Engineer: The target is a site-specific integrase from Enterococcus.

Target sequence: MFLDTIEHSKVEHYKKARDYTIFRLLSFSGCRIGEILALTWQDINLMTGELDIHKTLTKARFHYISQTPKTRNSQRIIYLDDTTISYLKEWQKIQLDYLNKYGYQQANFIFTNSKNNFTINQAITERYKIYQQEANLKYIGLHGFRHTHASLLFEAGVDYKDIQERLGHVNLKTTMDIYTHICDKRKQETIKKMVAFTEF

Starting binder: DDDDDDDDDDRDFFSREEDRLMQMALIRFGFALEDGDVERAKRILAYFIRTFGGFPNGRPIIARMAERLQEAEEESQ

Analyst: Nothing here is measured in a lab; every structure and outcome is a computed prediction.

Engineer: The first mutant carries M22->V, E34->I and I61->V. Binder M22 and I61 rest on target Y179, I61 also on I182, and E34 forms salt bridges with target R32 and R146 and a hydrogen bond with H143. Is affinity intact?

Analyst: No, predicted affinity drops, with no reliable pose. Isoleucine cannot pair with arginines, and the shorter valines may lose packing, though the effects are inseparable. The starting design remains the baseline.

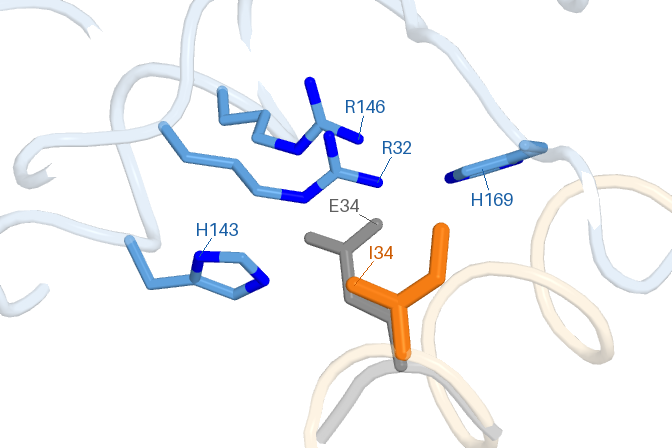
E34->I, overlaid on the earlier pose near target R32, H143 and R146, with the old side chain gray, the new orange and target residues blue. Only one of the repeated predictions is pictured each time, with dashes for its possible hydrogen bonds; a bond that most other predictions lack is treated as absent in the text.

Engineer: Take I27->V, G30->L and N57->I. Binder I27 packs against target Y160 and I163, G30 grazes H169 and L172, and N57 meets I182. True or false: binding weakens.

Analyst: True, it is predicted to weaken, so the baseline stays. The placement is uncertain, but valine might leave a gap, and leucine might crowd the space glycine leaves.

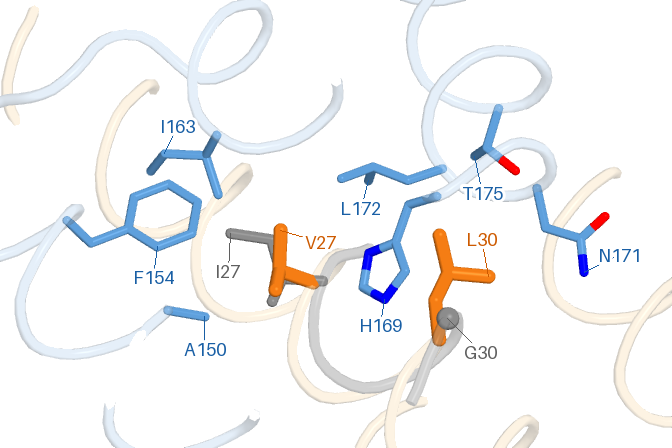
I27->V and G30->L near target I163, H169 and L172.

Engineer: Binder R20 lies against target F154, R64 against T174, T175 and I178, and R68 hydrogen-bonds to N171. What do R20->P, R64->H and R68->Q do to affinity?

Analyst: They reduce it in the prediction and are discarded. No trustworthy pose emerges. Proline could disrupt the binder's second helix, and both other replacements shorten the reach.

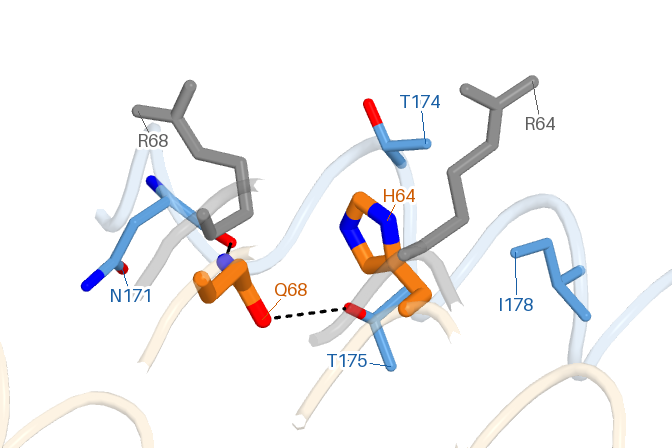
R64->H and R68->Q near target N171, T174, T175 and I178.

Engineer: Binder F13 sits on target K185 and R186, and D35 hydrogen-bonds to H143. After F13->W and D35->Y, how well does it bind?

Analyst: Probably less well, so the baseline holds. The model cannot place it confidently; either larger ring may fit poorly.

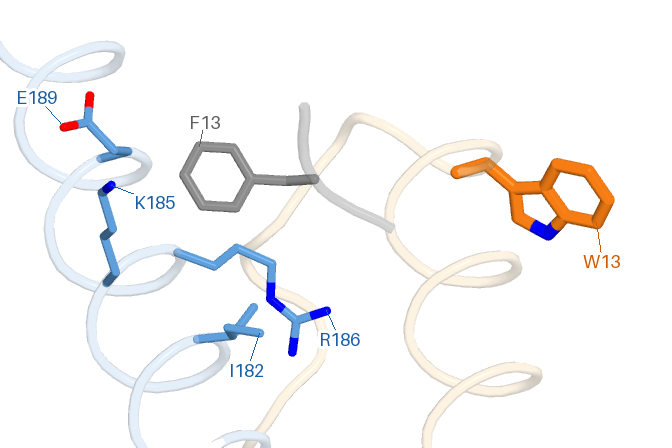
F13->W, overlaid on the earlier pose near target K185 and R186.

Engineer: Binder D10 forms a salt bridge with target K193, S15 has no lasting contact, and F31 touches R146, H147, A150, L167 and H169. What is your best estimate for D10->L, S15->T and F31->L?

Analyst: Binding strengthens, by this estimate, and this becomes the baseline. Yet L10 and T15 make no stable contact, L31 packs only on target H147, and binder D35 loses its bond to H143. The contacts don't explain the gain.

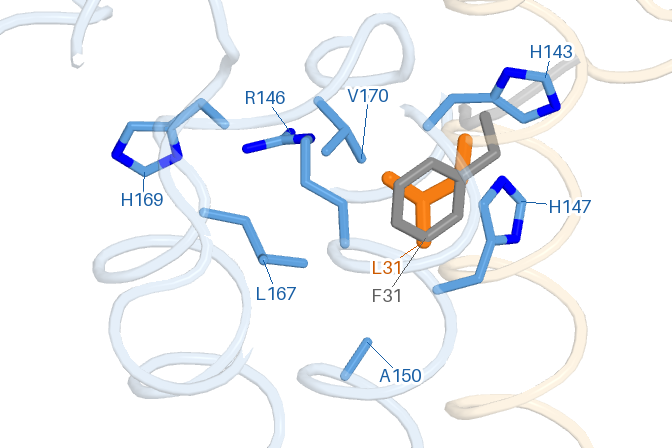
F31->L near target R146, H147 and A150.

Engineer: Binder F14 brushes target R186, M24 packs against F154, and I27 against I163. Do F14->I, M24->K and I27->V leave affinity intact?

Analyst: No, predicted affinity falls sharply, without a credible pose, and the baseline stands. I27->V again appears in a losing mutant, hinting that its lost carbon matters, but it is never tested alone.

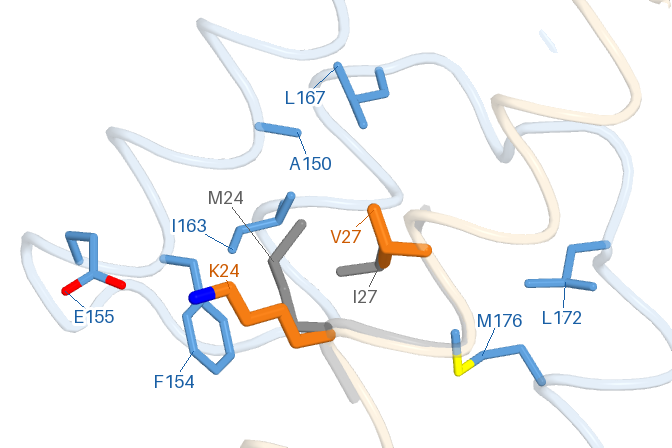
I27->V and M24->K, overlaid on the earlier pose near target F154 and I163.

Engineer: With binder F14 still skimming target R186 and M24 on F154, true or false: F14->L with M24->A weakens binding.

Analyst: True, the model expects weaker binding, so neither is kept. The pose is unresolved, though alanine is plausibly too short to cover the F154 ring.

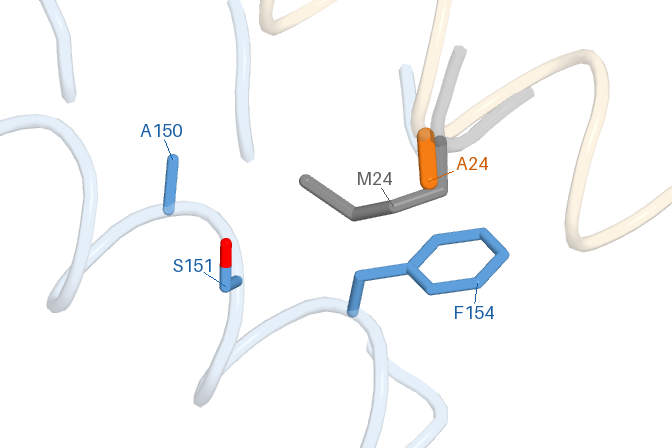
M24->A near target F154.

Engineer: Binder R11 barely reaches target R186, while R64 hydrogen-bonds to T174 and packs on T174, T175 and I178. What do R11->N and R64->L do?

Analyst: They lower predicted affinity, leaving the baseline unchanged. N11 has no persistent contact. L64 still touches target T174 and I178 but loses T175 and the hydrogen bond, suggesting that arginine's length and polar tip help.

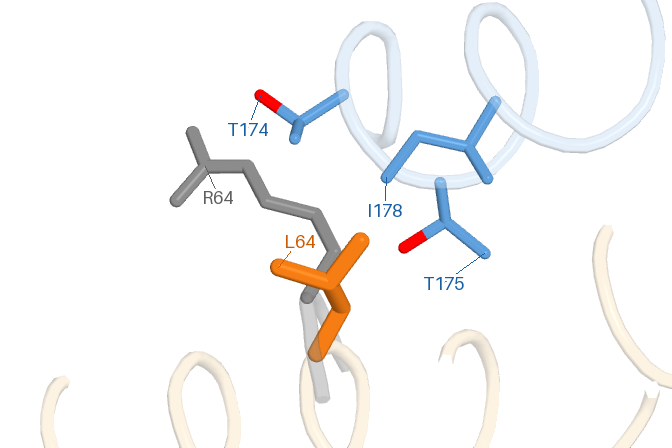
R64->L near target T174, T175 and I178.

Engineer: Binder E34 pairs with target R32 and R146, and I61 contacts Y179 and I182. How well does it bind after E34->L and I61->F?

Analyst: Probably far less well, with no dependable pose, and both are dropped. A hydrophobic residue at 34 again forfeits the salt bridges, although the bulkier F61 could share the blame.

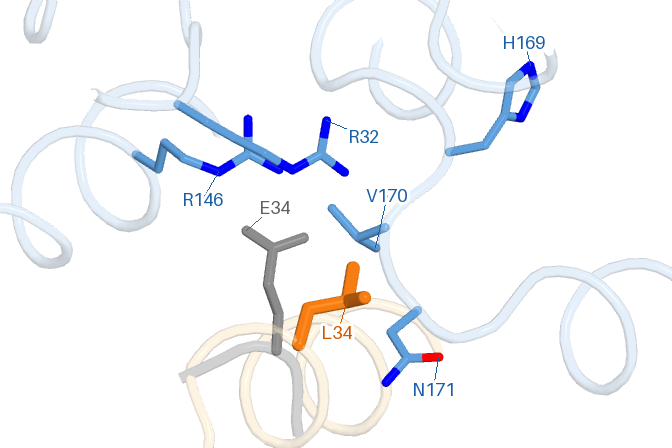
E34->L, overlaid on the earlier pose near target R32 and R146.

Engineer: Binder R28 only grazes target S151, and R68 hydrogen-bonds to N171. Would R28->H with R68->E strengthen, weaken or preserve binding?

Analyst: Strengthen it, by this estimate, giving a new baseline. H28 packs on target H147 and hydrogen-bonds to H147 and S151, while E68 bonds to T175 instead of N171. The compact histidine seems to suit that polar patch, but either edit could be responsible.

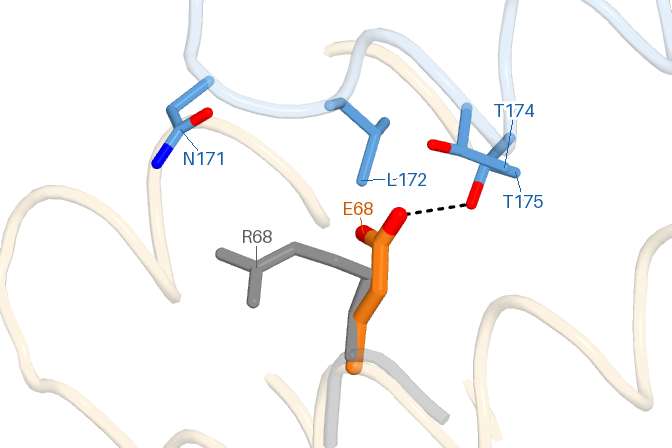
R68->E near target N171 and T175.

Engineer: Binder D19 has a hydrogen bond to target Y179 and a salt bridge to R186, while M65 scarcely meets T175. Does affinity survive D19->E and M65->W?

Analyst: It actually rises in the prediction, and both join the baseline. E19 keeps both interactions, and W65 packs on target T175. Binder L26 gains a backbone hydrogen bond to N171 but leaves M176, and R64 trades packing on T174 for a hydrogen bond. The longer acid or the broader ring may seat the helices better.

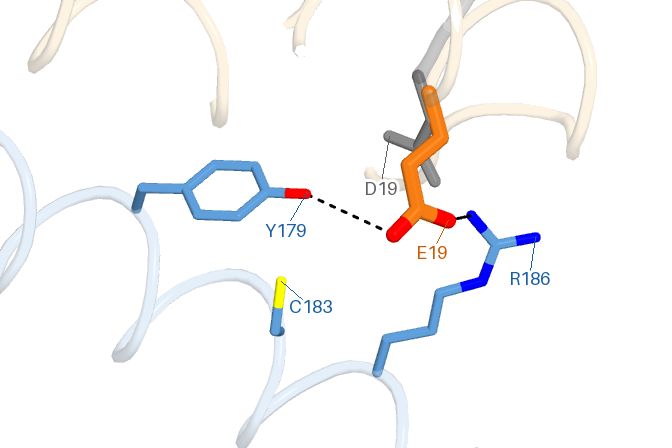
D19->E near target Y179 and R186.

Engineer: Binder F13 lies across target K185, R186 and E189, and A32 just reaches H147. True or false: F13->H with A32->W weakens binding.

Analyst: True, it is predicted to be much weaker, so the baseline stays. W32 packs on target H147, but H13 holds no steady contact, and binder R20 and L26 lose hydrogen bonds to F154 and N171. Phenylalanine may suit the carbon stems of those charged target residues better, or W32 may displace the helix.

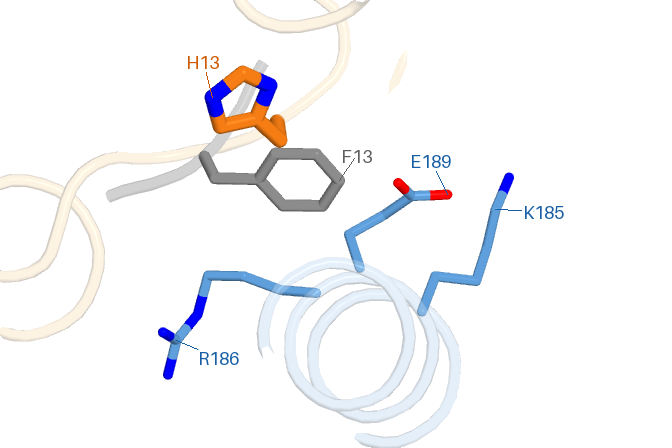
F13->H near target K185, R186 and E189.

Engineer: Binder F14 lightly touches target I182 and R186, as G30 does V170 and N171. What do F14->Q and G30->I do to affinity?

Analyst: They greatly reduce it in the model and are rejected. Q14 only skims target R186. I30 and binder L31 now pack on H169, but the pose shifts, F13 leaves R186 and E189, and L26 loses its bond to N171. Perhaps glycine permits a close approach that larger residues block.

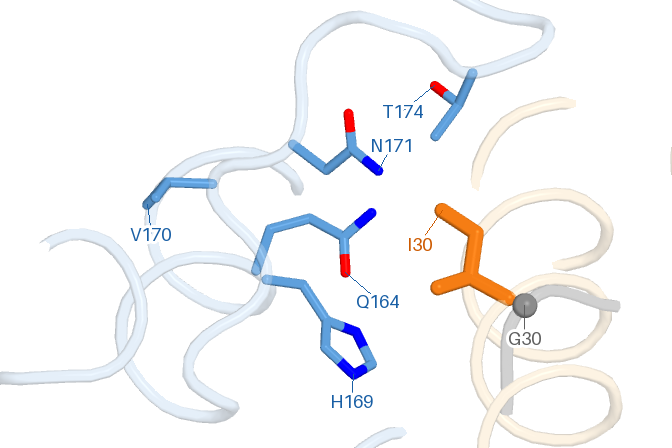
G30->I near target H169, V170 and N171.

Engineer: Binder M22 rests on target Y179, while R64 bonds to T174 and packs on T175 and I178. How does it bind after M22->F and R64->A?

Analyst: Probably less well, so the baseline remains. F22 spreads over target T175, M176 and Y179, but binder L26 loses Y179 and its bond to N171. A64 touches both threonines without the hydrogen bond or I178. The ring may crowd L26, or the missing arginine may be the cost.

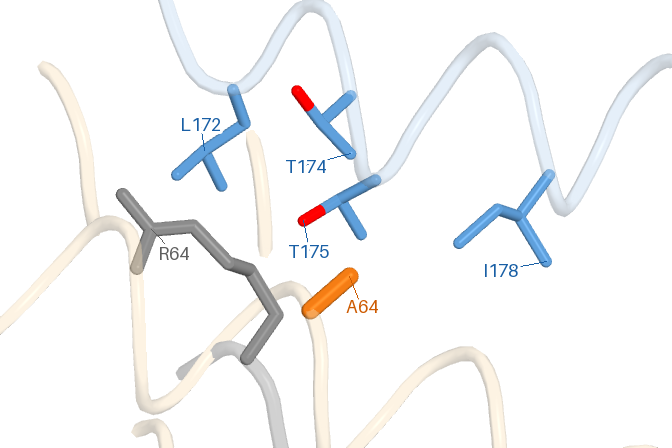
R64->A near target T174, T175 and I178.

Engineer: Binder Q23 packs on target F154 and Y160 and hydrogen-bonds to Y179, M24 lies on F154, and I61 skims I178, Y179 and I182. Your estimate for Q23->E, M24->K and I61->L?

Analyst: Stronger binding, by this estimate, and all are kept. E23 retains its contacts and adds packing on target Y179, K24 still covers F154, and L61 settles on I178. Binder E19 gains C183 packing and a backbone bond to Y179, though R16 approaches the like-charged R186. Snugger packing may explain the gain. M24->K also appeared in a large loss, so its own effect is unclear.

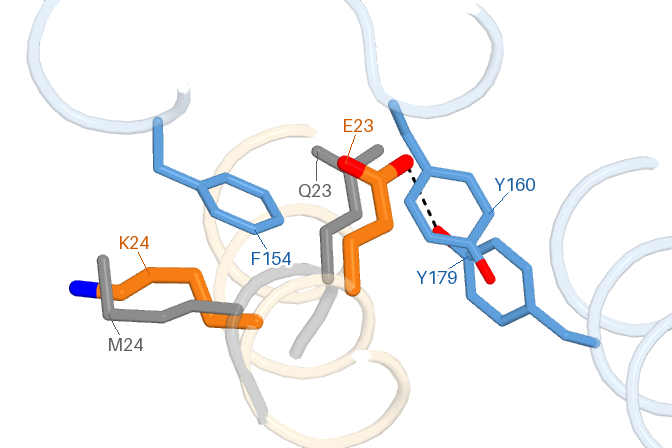
Q23->E and M24->K near target F154, Y160 and Y179.

Engineer: Which design is best overall?

Analyst: That one, with a confidently modelled interface and far better predicted binding than the start. It carries D10->L, S15->T, D19->E, Q23->E, M24->K, R28->H, F31->L, I61->L, M65->W and R68->E.

Final binder: DDDDDDDDDLRDFFTREEERLMEKALIHFGLALEDGDVERAKRILAYFIRTFGGFPNGRPLIARWAEELQEAEEESQ

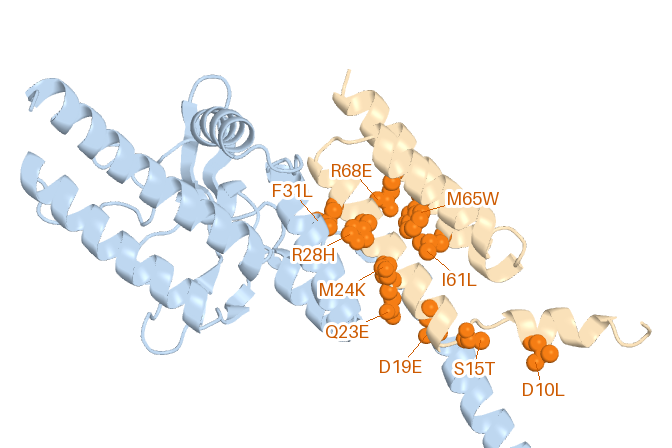
The final complex, with the target pale blue, the binder pale orange and side chains changed from the start as orange spheres.

Engineer: What does this target want from a binder?

Analyst: The predictions favor a central helix with nonpolar M22, L26 and I27 against the target's Y179, F154, Y160 and I163 surface, plus a long side chain at 24. They favor acids at binder 19 and 34 facing target R186, R32 and R146, and hydrogen-bonding partners at 23, 28 and 35 for Y179, H147, S151 and H143. Alongside, binder L61, R64 and E68 cover target T174, T175 and I178, while F13 lies over K185 and R186.

They disfavor hydrophobics at binder 34, bulk at 30, valine at 27, and replacing F13, F14, M22 or R64. Since edits always come in groups, each single-position preference remains an inference.